Minibinder substitutions against the anthranilate 1,2-dioxygenase small subunit

The binder covered a patch of the bacterial anthranilate 1,2-dioxygenase small subunit made up of a loop running into a strand, the face of a helix, and a stretch near the C-terminus. This surface mixed hydrophobic side chains with charged groups and exposed backbone.

Target sequence: MMGLPTLEQMQLQHAAAQVNALHAELIDDDRLEEWPDLFEENCRYSVISAENHNRSLNLAAVFCDSRGMLVDRIVSLRRANIFPAHSYRHILGPTRVKSTSGQIVTTQTNYVVLMTRNDGQTSIYNSGKYVDEIDVSGAAPRFLSKTAIFDTHLIDTMMVRPI

Starting binder, 80 residues: SEEEDKEYKKELEKAIKILEKALKLVKEKKYDPEEMEKIIEELYEILLDLQKKKNPKFWFRFEKAVLMYFELDMLFQQQQ

Computed backbone of the complex, before any changes:
């Protein structure tokens, strides 16, 4: 149970919410080449099932351990020519600050990714929560880590775009 | 290296074939639970090893294998 926040706590929550909103915006608007800039050079990005995560297992559908790997993944995506089939729309819940440790803010944010296919139908592609570590020491907040923990349902289309 | 890529691909395709067979058996509910649990544990170790090798040439194929593994494990657990 949280009491009323200090101004600093409000600023941290706002910064965290803004970088998550920008994460979704860049992906949904197909600005993928800008997306790695939201991360620290030495970062982690993981997409893992809730079942695997809850059992403390380390297997991830997507695992990148540097901004360079994120860039490489985007380059690979663009070369594969598989992205024109559908569009994404992220819907984010509130970003909740769970703790702070120095210049690192740990947050949790619920998400739903909707997919619209060529026939115009929109369906739920993926849902879950982000557990993030956000570095607020610089001019702009950046992800030190982002873990997308998704509900363990059938995913029959490859995760082409970032979640 | 070209040799490392060849071995990676071989191991990945082996895992995918096991996943396909295991998924069919679990969906049809035609399996011995102790045998299937061992298969799932072996698949986890194979896929974790491949994750640690970080071969960018096979990222999307590897992602497919991991998603198949998540489906397999989920279905198996639900049936227990």
């Amino acid at each position: 149970m949280m009491g009323l926040p200090t101004l600093e706590q409000m600023q941290l929550q706002h910064a965290a919410a803004q970088v998550n909103a920008l994460h979704a915006e860049l992906i949904d608007d197909d600005r993928l080449e800008e997306w790695p800039d939201l991360f620290e050079e030495n970062c982690r990005y993981s997409v893992i099932s809730a079942e695997n995560h809850n059992r403390s297992l380390n297997l991830a559908a997507v695992f990148c351990d540097s901004r360079g790997m994120l860039v490489d993944r985007i380059v690979s995506l663009r070369r594969a020519n598989i992205f024109p089939a559908h569009s994404y729309r992220h819907i984010l819940g509130p970003t909740r600050v769970k703790s702070t440790s120095g210049q690192i803010v740990t947050t949790q944010t619920n998400y739903v990714v909707l997919m619209t296919r060529n026939d115009g139908q929109t369906s739920i592609y993926n849902s879950g929560k982000y557990v993030d570590e956000i570095d607020v020491s610089g001019a702009a907040p950046r992800f030190l880590s982002k873990t997308a923990i998704f509900d363990t349902h059938l995913i029959d289309t490859m995760m082409v775009r970032p979640i | 290296s070209e040799e490392e890529d060849k071995e990676y691909k071989k191991e990945l395709e082996k895992a995918i074939k096991i996943l396909e067979k295991a998924l069919k058996l679990v969906k049809e509910k035609k399996y011995d639970p102790e045998e299937m649990e061992k298969i799932i544990e072996e698949l986890y170790e194979i896929l974790l090893d491949l994750q640690k090798k970080k071969n960018p040439k096979f990222w999307f194929r590897f992602e497919k294998a991991v998603l198949m593994y998540f489906e397999l494990d989920m279905l198996f657990q639900q049936q227990q």

All structures and binding outcomes here were computed, and none was measured. Each mutant was made from, and compared with, the best design so far, called the incumbent.

Variant D73Y was predicted to lower affinity. In the binder's third helix, Asp73 had formed a salt bridge with target Arg55. Tyrosine hydrogen-bonded to that arginine and lay against it and target Glu51, but the added bulk apparently did not make up for the lost charge pairing.

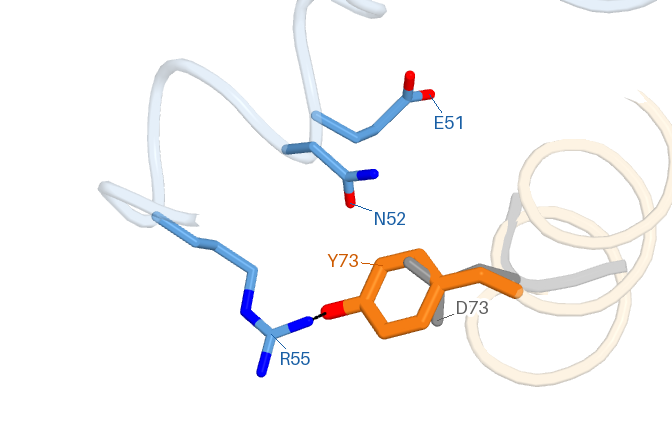
D73Y beside target Glu51, Asn52 and Arg55, with the old side chain gray, the new one orange and target residues blue. Dashes in these pictures mark polar contacts in a single prediction; the text counts only contacts that most of the models share.

For Q51Y+E63Y, the computed binding call was much weaker than the incumbent's. Gln51, in the binder's second helix, had hydrogen-bonded to the backbone of target Asn58 and Ala60. Glu63, in the third, had paired with target Arg73 and bonded to the Met159 backbone. The mutant could not be placed reliably, possibly because the rings did not fit these polar sites.

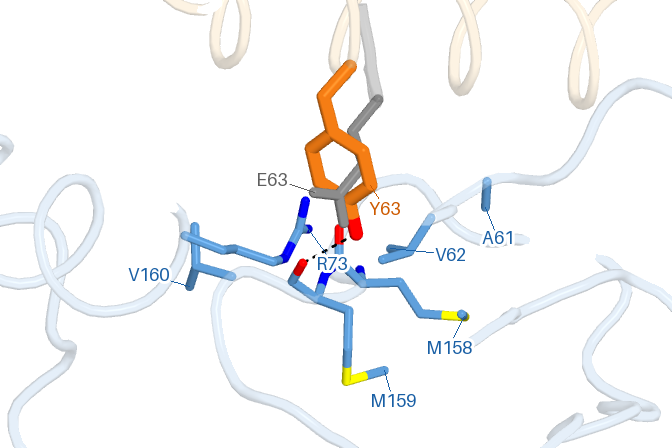
E63Y with target Ala61, Arg73 and Met159.

For the binder carrying F60I+L67E+D73E, predicted association was disfavored. In the third helix, Ile60 kept target Met158 but lost phenylalanine's contacts with Ser76 and Leu77. Glu67 bonded to the target's Met159 backbone while placing a charge against hydrophobic Ile155. Glu73 retained the bridge to target Arg55 but approached the like-charged Glu51. Any of these could have contributed.

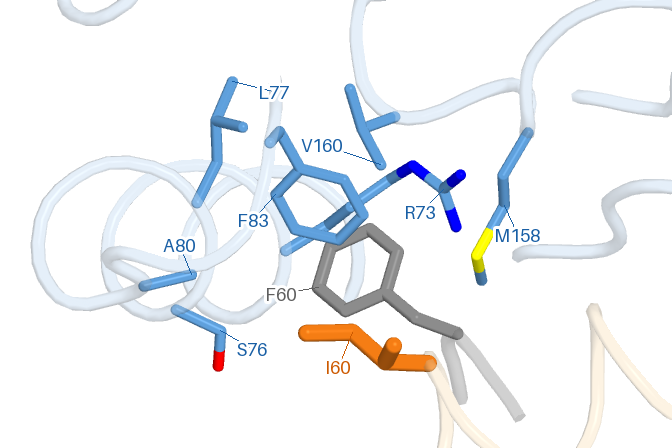
F60I with target Ser76, Leu77 and Met158.

Variant L48I+D73H was predicted to roughly preserve affinity. Ile48, in the second helix, kept target Asn58 and added Leu59. His73 only grazed target Arg55, which gained a hydrogen bond from binder Gln77. The salt bridge therefore seemed dispensable when other contacts were available.

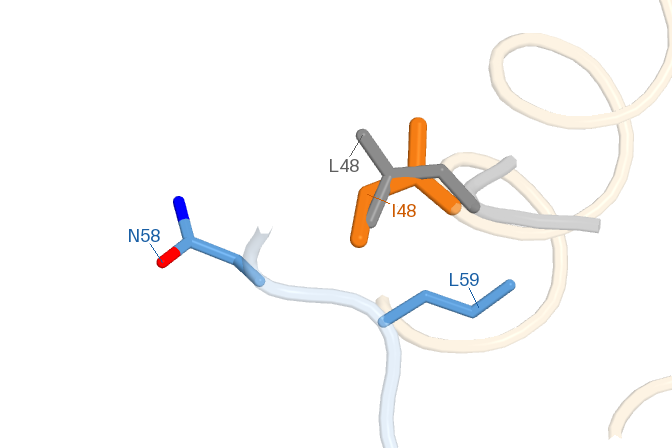
L48I with target Asn58 and Leu59.

Y69H improved the computed binding call and became the incumbent. Tyr69, in the third helix, had rested on target Leu59, whereas the smaller, more polar histidine hardly reached it. The contacts did not explain the gain.

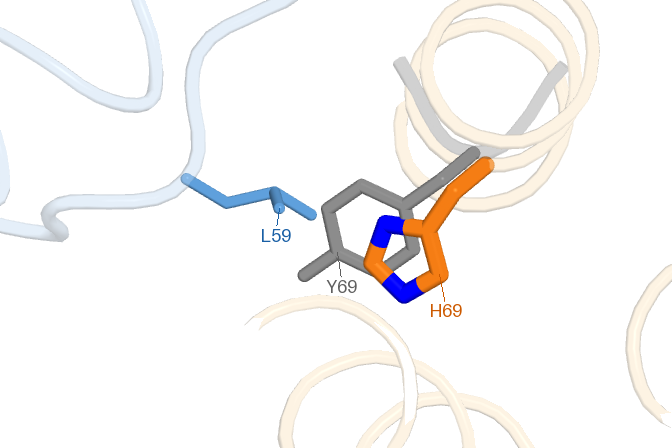
Y69H beside target Leu59.

With Q51W+E63W, predicted association was strongly disfavored. No dependable binding arrangement emerged. As with the tyrosines, large rings had replaced two binder side chains that bonded to the target backbone, so crowding and lost hydrogen bonds were plausible causes.

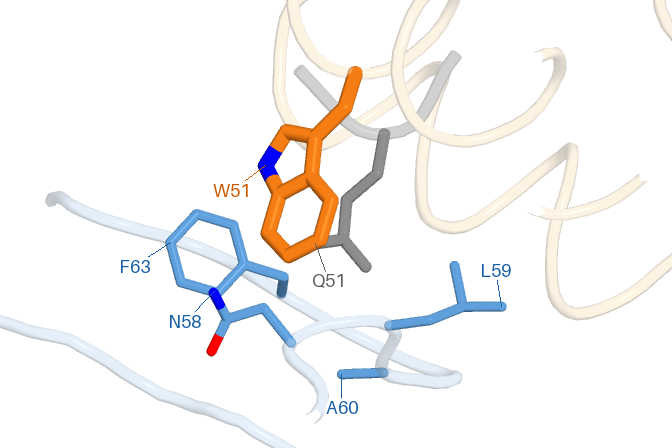
Q51W, laid onto the earlier design's pose, with target Asn58, Leu59, Ala60 and Phe63.

Variant Y44E+L48M was predicted to lower affinity sharply. Tyr44, in the second helix, had covered target Leu57 and Leu59 and bonded to the Asn58 backbone. Glutamate kept only Leu57 and took over the Arg55 salt bridge from binder Asp73, while Met48 spread across target residues 57 to 59. A charge may have suited this leucine-rich loop poorly, though neither substitution was tested alone.

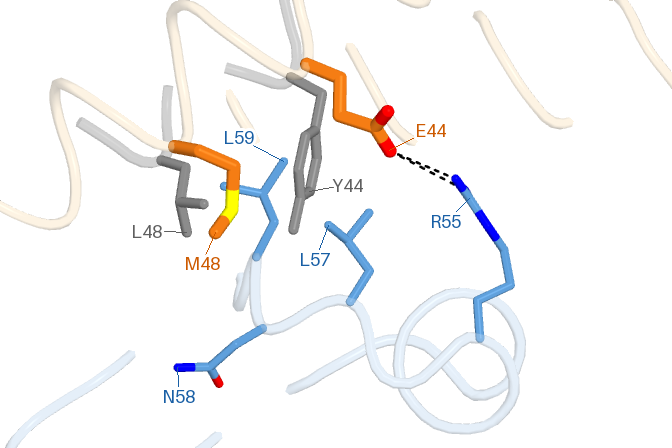
Y44E+L48M with target Arg55, Leu57, Asn58 and Leu59.

M74N left the computed binding call about unchanged. Met74, in the third helix, had no consistent target partner, and asparagine only brushed target Glu51, so little seemed to be at stake. Methionine stayed.

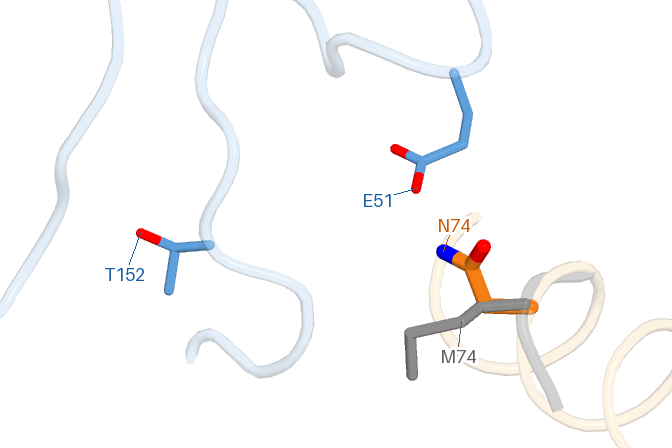
M74N near target Glu51 and Thr152.

For the binder carrying Y44F, predicted association was disfavored. Phenylalanine still covered target Leu57 and Leu59 but lacked the hydroxyl that had bonded to the Asn58 backbone. This suggested that an aromatic ring here needed that bond to sit well.

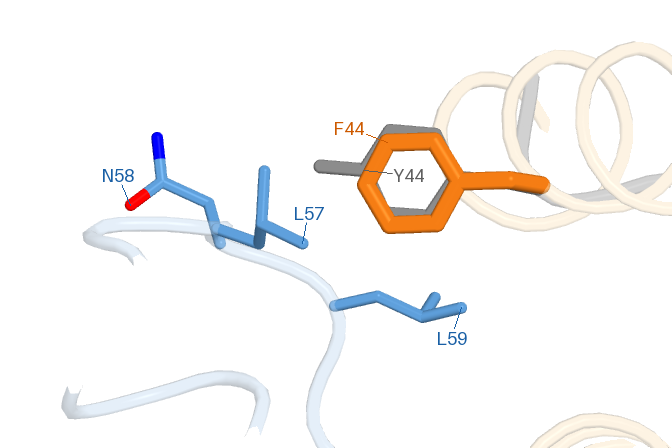
Y44F with target Leu57, Asn58 and Leu59.

Variant F70H was predicted to be about affinity-neutral and was not kept. At this third-helix position, histidine retained target Ser49, gave up Asn52 and Phe150, and picked up His153. The exchange looked even, as might be expected at a partly polar site.

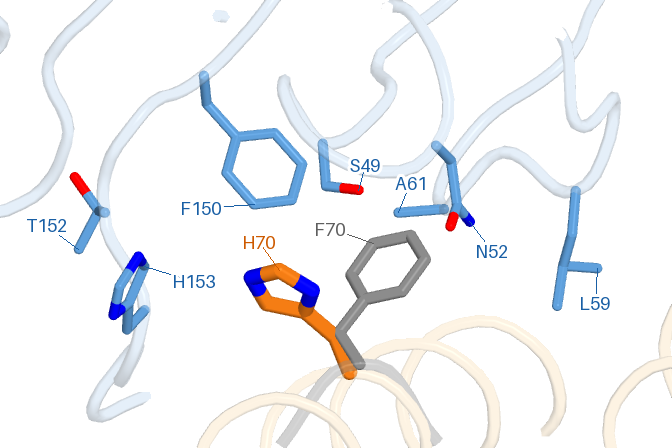
F70H with target Ser49, Asn52, Phe150 and His153.

For L48M+E63R, the computed binding call fell steeply. Met48 added a contact with target Leu59. Binder Arg63 kept the bond to the target's Met159 backbone and reached Tyr125, but the salt bridge with Arg73 was gone, and binder Trp59 left target Met69 and Asp72. A long cation near the target's arginine may have shifted the binder, although L48M could not be cleared.

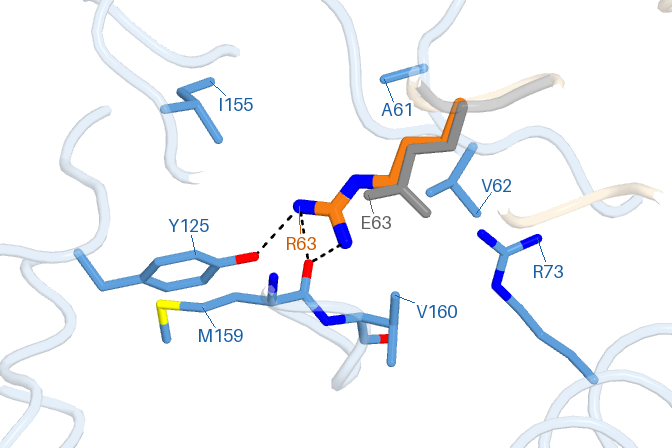
E63R with target Ala61, Arg73, Tyr125 and Met159.

With K54W+E63Y+L67T, predicted association was heavily disfavored. In the binder's loop, Trp54 kept target Met69 but lost lysine's salt bridge to Asp65. Tyr63 likewise gave up target Arg73, and the smaller Thr67 still touched Ile155. Binder Trp59 again slid off target Met69 and Asp72. Lost charge pairs and misplaced bulk were both likely contributors.

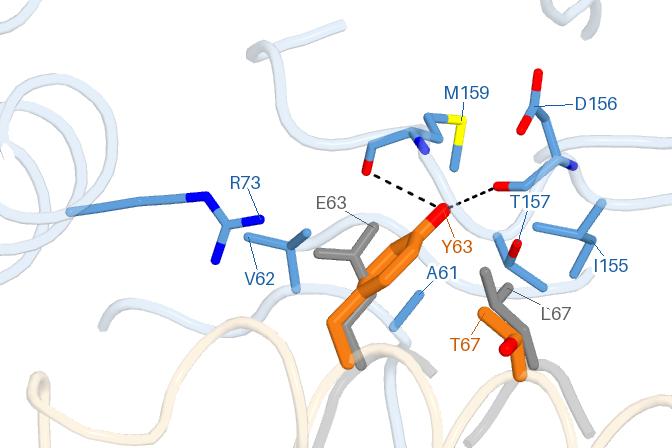
E63Y+L67T with target Ala61, Arg73, Ile155 and Met159.

Variant Q51N was predicted to lower affinity greatly. Asparagine offers the same amide on a chain one carbon shorter, yet it made no lasting target contact. The bonds to the target's Asn58 and Ala60 backbone vanished, as did packing on Leu59 and Phe63. Glutamine's reach appeared essential.

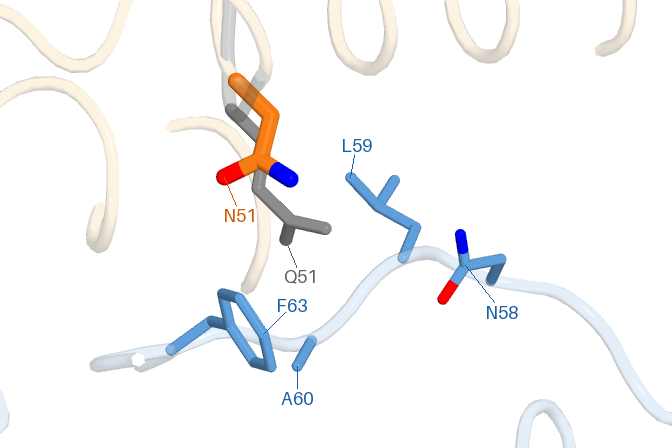
Q51N with target Asn58, Leu59, Ala60 and Phe63.

W59T+E63M weakened the computed binding call. Trp59, in the third helix, had spanned target Met69, Asp72 and Arg73, while threonine offered only a hydrogen bond to Arg73. Met63 nestled against target Ala61, Val62, Met159 and Val160 without glutamate's polar bonds. The new packing apparently could not offset these losses.

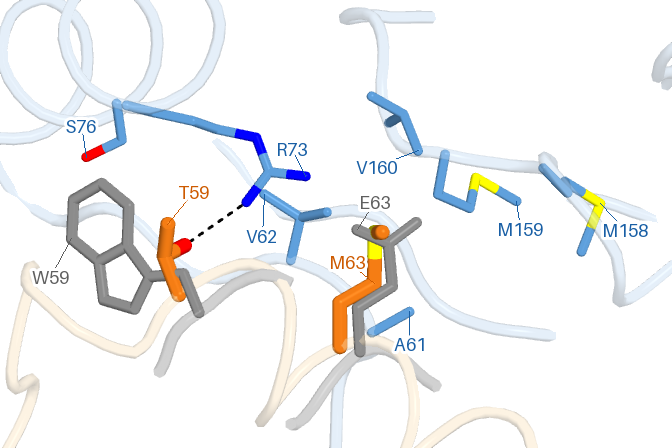
W59T+E63M with target Ala61, Val62, Arg73, Met159 and Val160.

For the binder carrying Y44V+E63Q+F70H, predicted association was favored, and all three substitutions were carried forward. Val44 touched only target Leu57, while binder Leu48 moved onto Leu59, perhaps making the ring and its hydroxyl unnecessary. Gln63 lost the salt bridge but kept the bond to the target's Met159 backbone and lay against Ala61 and Met158. His70 now bonded to the target's Thr152 backbone among Ser49, Phe150 and His153. Since F70H alone had been neutral, the gain probably depended on one or both of its companions.

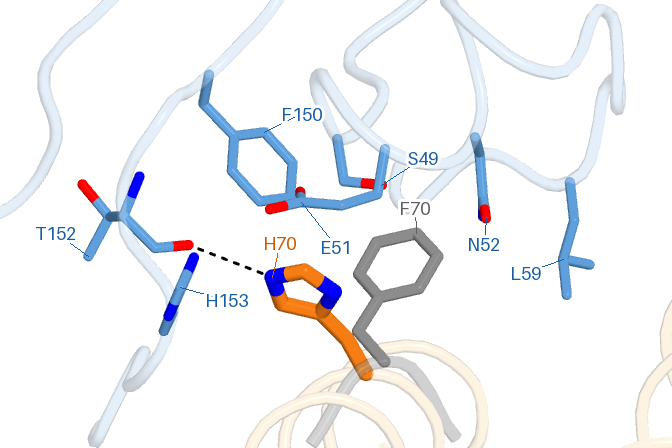
F70H with target Ser49, Phe150, Thr152 and His153.

Variant Q63T+E71K was predicted to enhance affinity and became the incumbent. Thr63 traded the bond to target Met159 for hydrogen bonds to the Ala61 backbone and Arg73. Lys71, in the third helix, kept glutamate's contact with target Leu154 and added a bond to the Ile155 backbone. Binder Leu67 also gained target Ala61 and Phe150. The helix may have seated more closely, but the credit could not be divided.

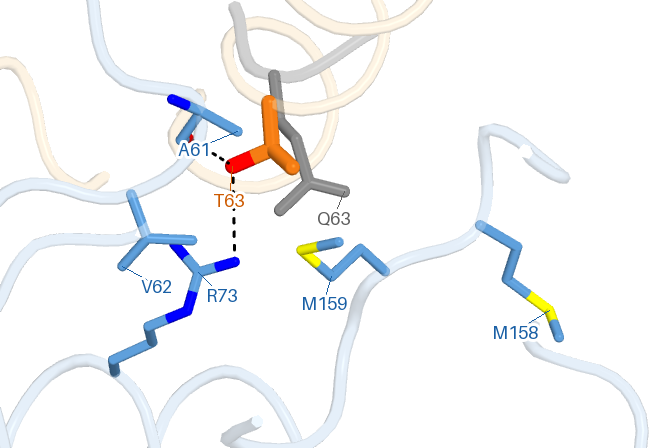
Q63T with target Ala61, Arg73 and Met159.

For L67M, the computed binding call was far weaker. Leu67 had sat among target Ala61, Phe150, Ile155, Thr157 and Met159. Methionine kept all but Met159, and binder Met74 lost target His153. These modest changes only partly explained so large a drop, but branched leucine may have filled the pocket better than a flexible chain.

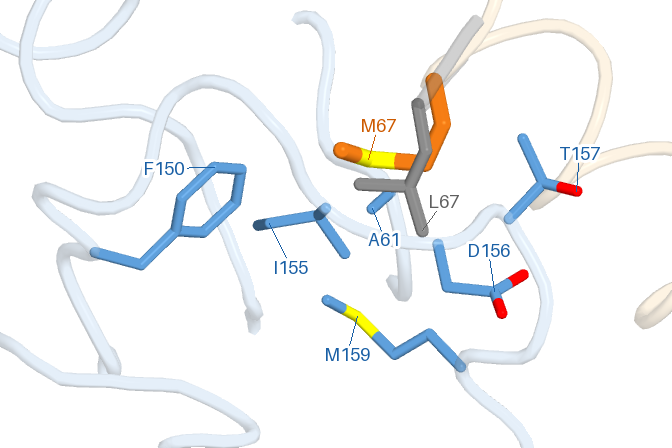
L67M with target Ala61, Phe150, Ile155, Thr157 and Met159.

The best design overall carried Y44V+E63T+Y69H+F70H+E71K. Its interface was modelled with confidence, and its predicted binding was far better than that of the starting design.

Final binder: SEEEDKEYKKELEKAIKILEKALKLVKEKKYDPEEMEKIIEELVEILLDLQKKKNPKFWFRFTKAVLMHHKLDMLFQQQQ

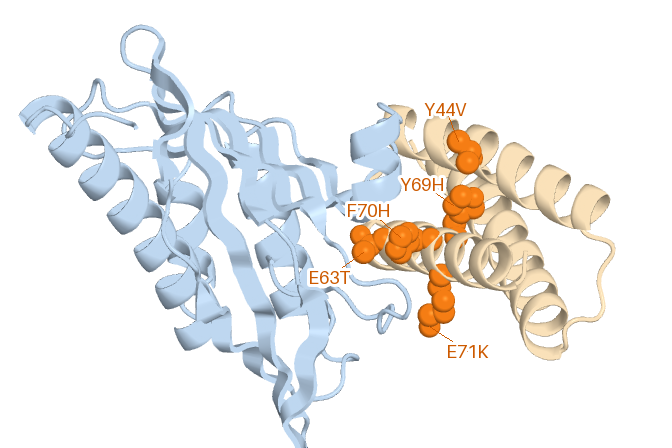
The final complex, with the target pale blue, the binder pale orange and side chains that differ from the start as orange spheres.

The predictions favored two binder residues most clearly: Gln51, long enough to bond to the backbone of target Asn58 and Ala60, and Leu67, in the largely hydrophobic pocket around target Phe150 and Ile155. With less certainty, because they were changed only in combinations, they favored aromatic Trp59 and Phe60 against the target helix and Lys54 opposite target Asp65. Binder position 63 did best with a compact, neutral hydrogen-bonding side chain between target Ala61 and Arg73. The best combination also placed aliphatic residues at 44 and 48 against the target's loop leucines, histidine at 69, and His70 and Lys71 within bonding reach of the target's Thr152 and Ile155 backbone.

The predictions disfavored shortening binder Gln51, methionine at 67, phenylalanine at 44 and tyrosine at 73, as well as combinations with large rings at 51 or 63, arginine at 63, glutamate at 44 or methionine at 48. Overall, they favored side chains sized to meet the target's backbone over added bulk.